Client: The site on replication protein RepB mixes nonpolar and aromatic side chains with acids, bases and exposed backbone. How can a helical minibinder cover the greasy parts while satisfying the polar ones?

The target sequence is: MAKEQRSNKWAFLFYRESAPENYLEILEGFHIPFILSPWHDRDINRKTGELKKAHKHGAFFFDSLKSYNQVSELIKDKLKGPAHVEPIMSPKGMYDYFVHAENPEKTQYKIDDIEIGCGFELDKFLINNNNDAMIFYQLLLT

The starting binder is: SEEENVRRIAEHLGLSEEEARAVYRALRYVAEVDGEPFERLLRRLLREPAEYWADILAFGKLTILAAGDEDSDERAEAISNALEIIRRVARR

Consultant: We can compare each candidate with the working design, the strongest up to that point. All structures and outcomes here are model predictions, plausible but untested by experiment.

Client: In binder helix 4, A58 lies against target E86. What does A58F do?

Consultant: Predicted binding is greatly reduced. The model finds no reliable pose, so the reason is uncertain, but a phenyl ring may simply not fit.

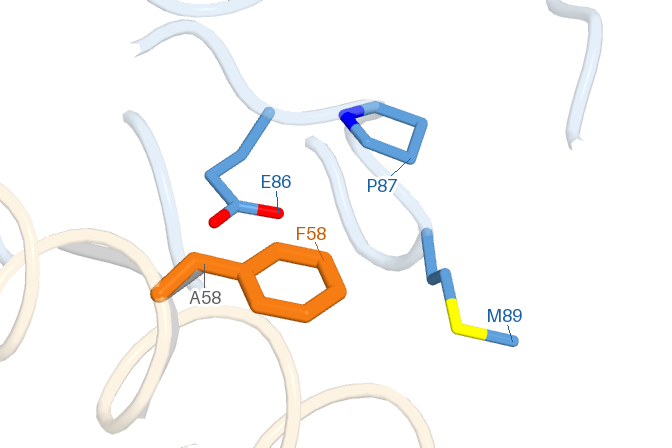
A58F near target E86, P87 and M89, with the old side chain gray, the new orange and target residues blue. Throughout, dashed lines are the polar contacts of just the one model drawn; the text goes by what most predictions agree on, which may be fewer bonds.

Client: Binder D55, in the same helix, touches target I88, M89 and S90, hydrogen bonding to the backbone of the last two. What about D55Y?

Consultant: It is predicted to be damaging. The binder's placement becomes uncertain; tyrosine probably cannot reproduce the carboxylate's hold on that backbone.

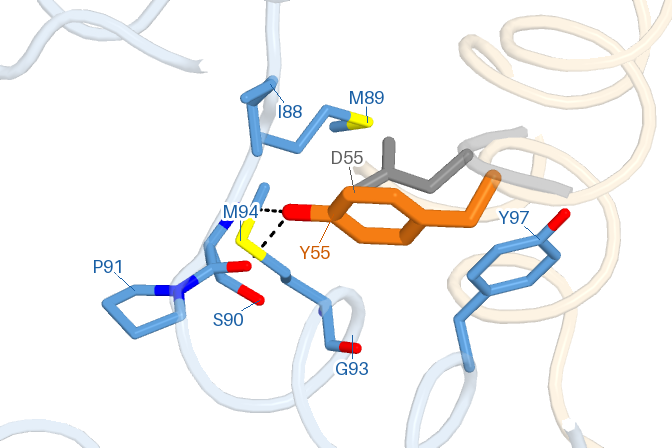
D55Y beside target I88, M89, S90 and G93.

Client: Binder loop residue E48 forms a salt bridge with target K92. And E48Q?

Consultant: Predicted binding is essentially unchanged. Glutamine only grazes K92, suggesting that the bridge contributes little.

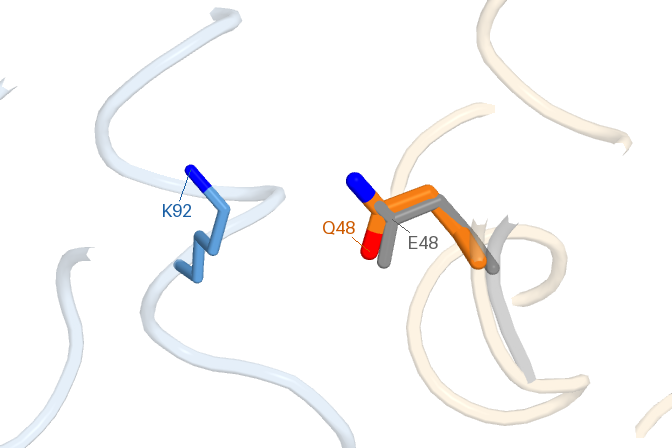
E48Q beside target K92.

Client: Next come R44H and R87H together. Binder R44, in helix 3, touches target E102. Binder R87, in helix 5, pairs with target E86, hydrogen bonds to the P87 backbone and touches P87 and M89.

Consultant: The pair is predicted to be tolerated, without gain. Binder H44 still meets E102, while H87 keeps M89 and hydrogen bonds to target Q5. Binder E36 gains a salt bridge to target K106, so gains may offset losses.

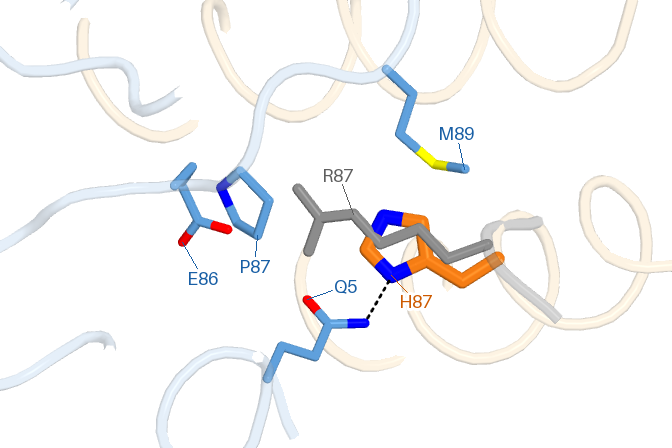
R87H with target Q5, E86, P87 and M89.

Client: What if R44, against target E102, alone changes, as R44M?

Consultant: Again, predicted binding is about unchanged. Methionine keeps the contact, so a positive charge seems dispensable here.

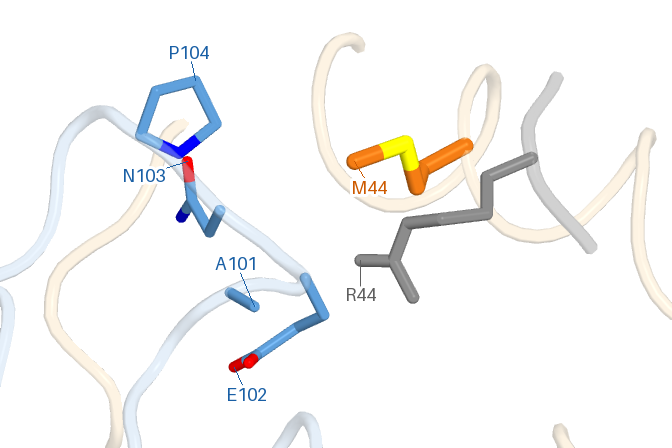
R44M near target E102, N103 and P104.

Client: In binder helix 4, L62 contacts target A11, H84, V85 and E86. How does L62K fare?

Consultant: The predicted effect is negative. Lysine touches target F12, L13 and E86 instead, and binder F59 loses target H57. Putting a charge on this largely nonpolar strand surface is probably costly.

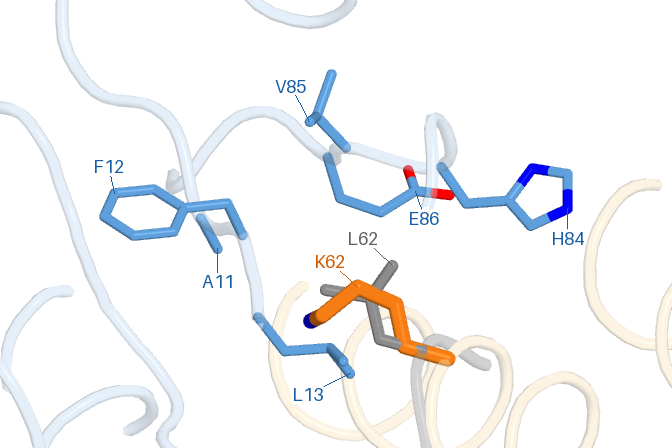
L62K among target A11, F12, L13 and E86.

Client: And L62Y at that spot, combined with R75K? Binder R75, in helix 5, sits near the like-charged target K47.

Consultant: Predicted binding is reduced, and no dependable pose emerges. The ring may crowd the strands, but the substitutions cannot be judged separately.

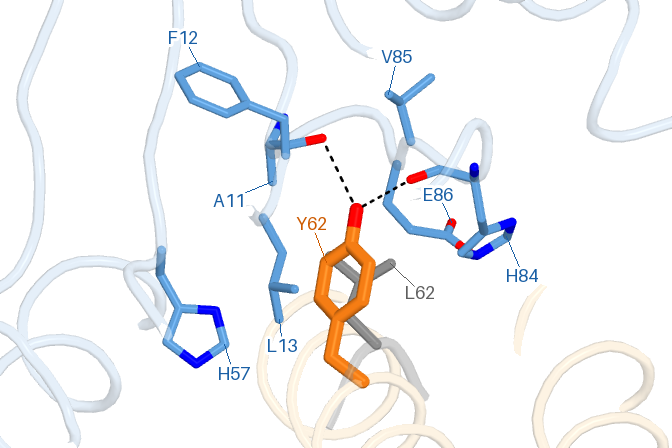
L62Y near target A11, L13, H84 and E86.

Client: Binder E51, in helix 4, rests on target M89. What happens with E51H?

Consultant: Predicted binding is improved, and this becomes the working design. Histidine lies against target S90, while binder I56 gains contact with target G93. The helix may settle better there, though the contacts offer no clear explanation.

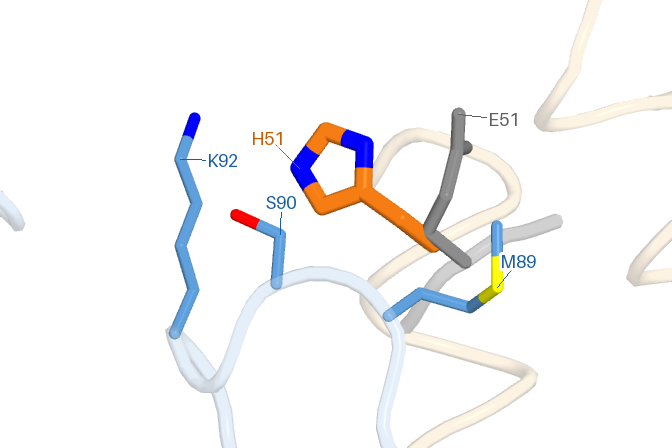
E51H beside target M89, S90 and K92.

Client: Now F59L with L62I, both in helix 4. Binder F59 touches target A11, H57, I88, M94, Y97 and F98, with a backbone hydrogen bond to Y97. Binder L62 touches target A11, F12 and H84 through E86.

Consultant: The predicted effect is strongly positive, and both are carried forward. L59 keeps A11, H57 and Y97; I62 meets A11, F12, L13 and E86. Binder I56, K61 and A66 gain target Y97, H84 and P82, respectively. The helix probably seats better, though this candidate cannot apportion the credit.

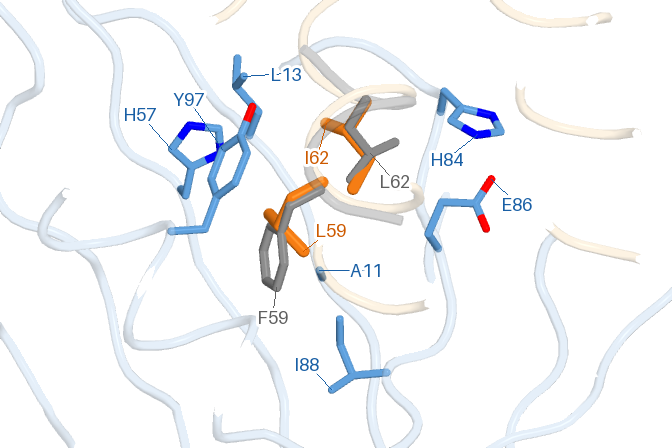
F59L and L62I facing target A11, L13, H57, E86 and Y97.

Client: Binder E48 pairs with target K92, and binder K61, in helix 4, touches target H84 and pairs with E86. What about E48Y plus K61R?

Consultant: Together they are predicted to be damaging. Y48 touches K92 and hydrogen bonds to target E102. R61 keeps the salt bridge but loses H84, and binder I62 loses target F12. Those losses may matter, but either substitution could be responsible.

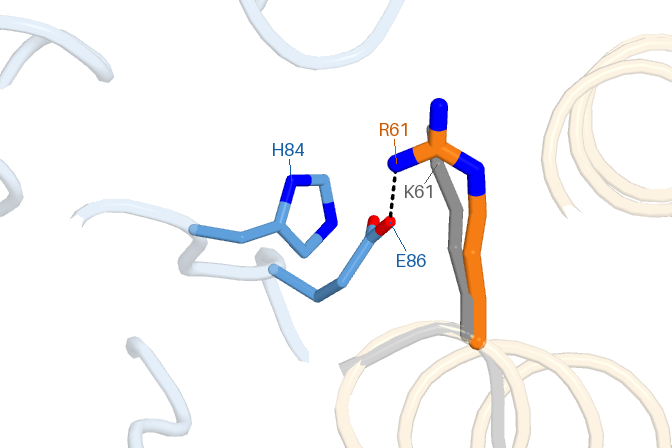
K61R with target H84 and E86.

Client: Binder D34, in helix 2, touches and hydrogen bonds to target Y97, and its backbone bonds to K106. Binder L83, in helix 5, just brushes target E86. What do D34N and L83K do?

Consultant: Predicted binding is sharply reduced. N34 keeps Y97 and adds target A101, but loses the K106 bond. K83 pairs with E86, while binder R87 loses target P87 and M89. The new bridge may displace useful contacts, though neither substitution is isolated.

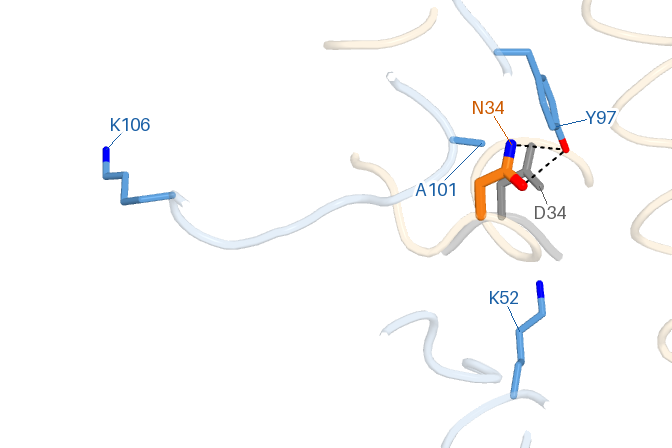
D34N among target K52, Y97, A101 and K106.

Client: Binder D55 holds the backbone of target M89 and S90, and also touches I88 and G93. How about D55E?

Consultant: This is predicted to be tolerated, with no advantage, so aspartate stays. Glutamate preserves the backbone bonds and reaches target M94. Given the tyrosine result, the carboxylate seems to matter more than its exact reach.

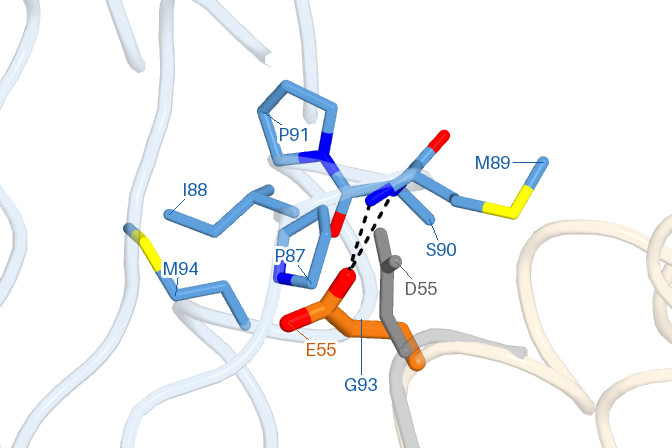
D55E beside target I88, M89, S90 and M94.

Client: Back to binder A58, against target E86: what about A58V?

Consultant: The predicted effect is strongly negative. Valine still touches E86, but binder I56, K61 and I62 lose target Y97, H84 and F12, respectively. As with phenylalanine, extra bulk probably prevents close seating.

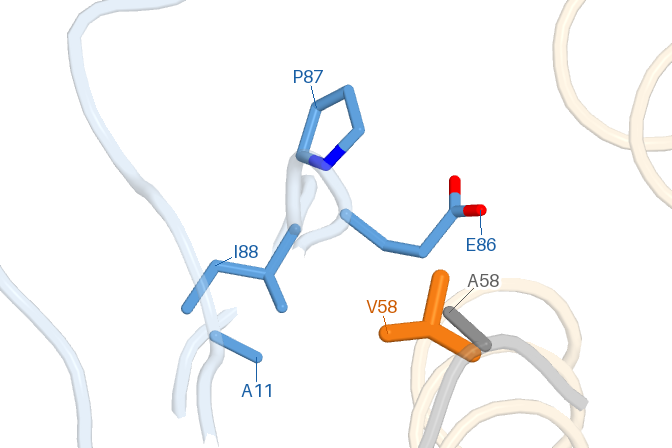
A58V near target A11, E86, P87 and I88.

Client: Binder L59 sits against target A11, H57 and Y97. And L59K?

Consultant: It is predicted to be very damaging. Lysine touches H57, Y97 and target M94 but leaves A11, and binder T63 loses its hydrogen bond to Y97. Burying an unpaired charge is the likely cost.

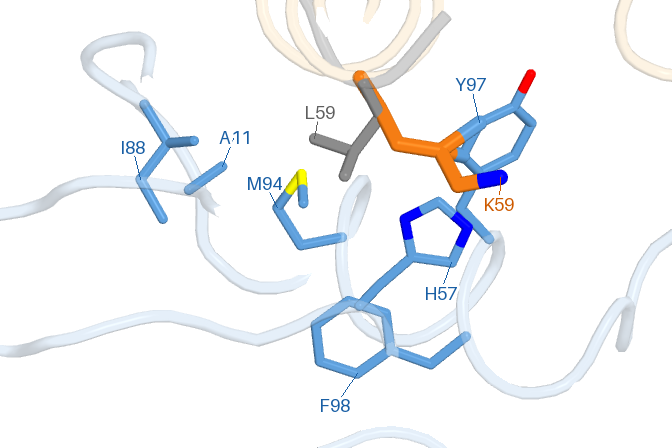
L59K among target A11, H57, M94 and Y97.

Client: Binder T63, in helix 4, hydrogen bonds to target Y97. What does T63E do?

Consultant: It is predicted to be advantageous and joins the working design. Glutamate keeps that bond and adds a salt bridge to target K52, which apparently outweighs repulsion from nearby target D43.

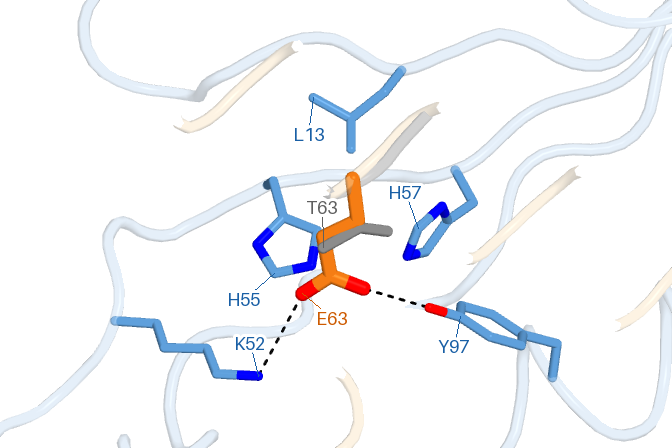
T63E with target K52, H55 and Y97.

Client: Binder I62 contacts target A11, F12, L13 and E86. What happens with I62L?

Consultant: Predicted binding is much reduced. Leucine trades L13 for target H84 and V85, while binder K61 loses H84 and A66 loses target P82. Isoleucine's branching probably fits better, suggesting that it contributed to the gain from F59L with L62I.

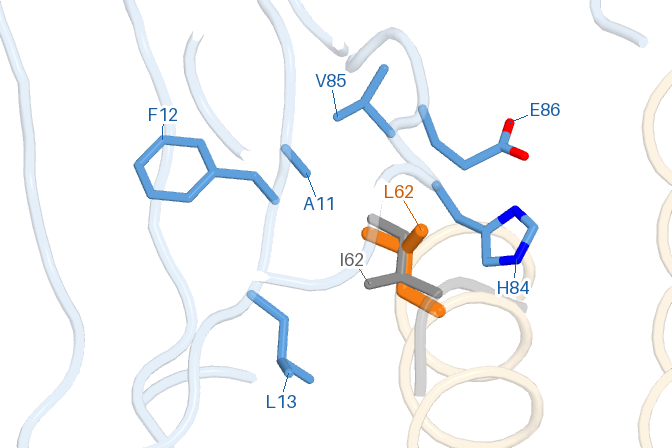
I62L among target A11, F12, L13, H84 and V85.

Client: Which design comes out on top?

Consultant: The one carrying E51H, F59L, L62I and T63E. Its predicted binding is greatly improved over the start, and its interface is modelled with confidence.

Its sequence is: SEEENVRRIAEHLGLSEEEARAVYRALRYVAEVDGEPFERLLRRLLREPAHYWADILALGKIEILAAGDEDSDERAEAISNALEIIRRVARR

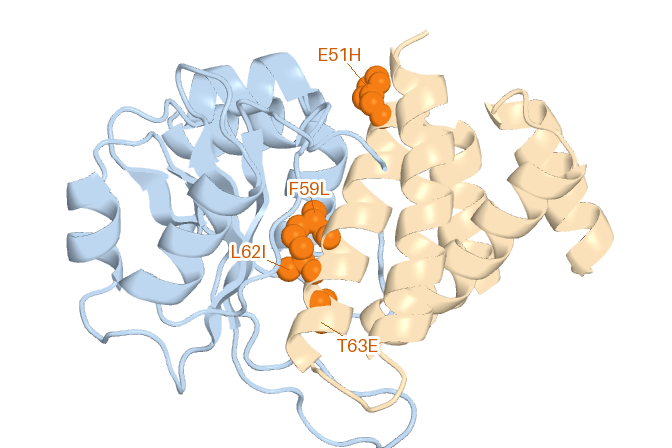
The final complex, with the target pale blue, the binder pale orange and substituted side chains as orange spheres.

Client: So what does this target want from a binder?

Consultant: The predictions favor a closely seated helix 4. That means alanine at binder 58 against target E86, an uncharged hydrophobe such as leucine at 59 against Y97, and isoleucine at 62 against A11, F12 and L13. Around these, they favor a carboxylate at binder 55 for the target M89 and S90 backbone, glutamate at 63 for K52 and Y97, and histidine at 51 beside S90. Binder 44 tolerates other side chains, and 48 can lose its charge. The predictions argue against bulk at 58, tyrosine at 55, lysine at 59 or 62, and, in the final setting, even leucine at 62.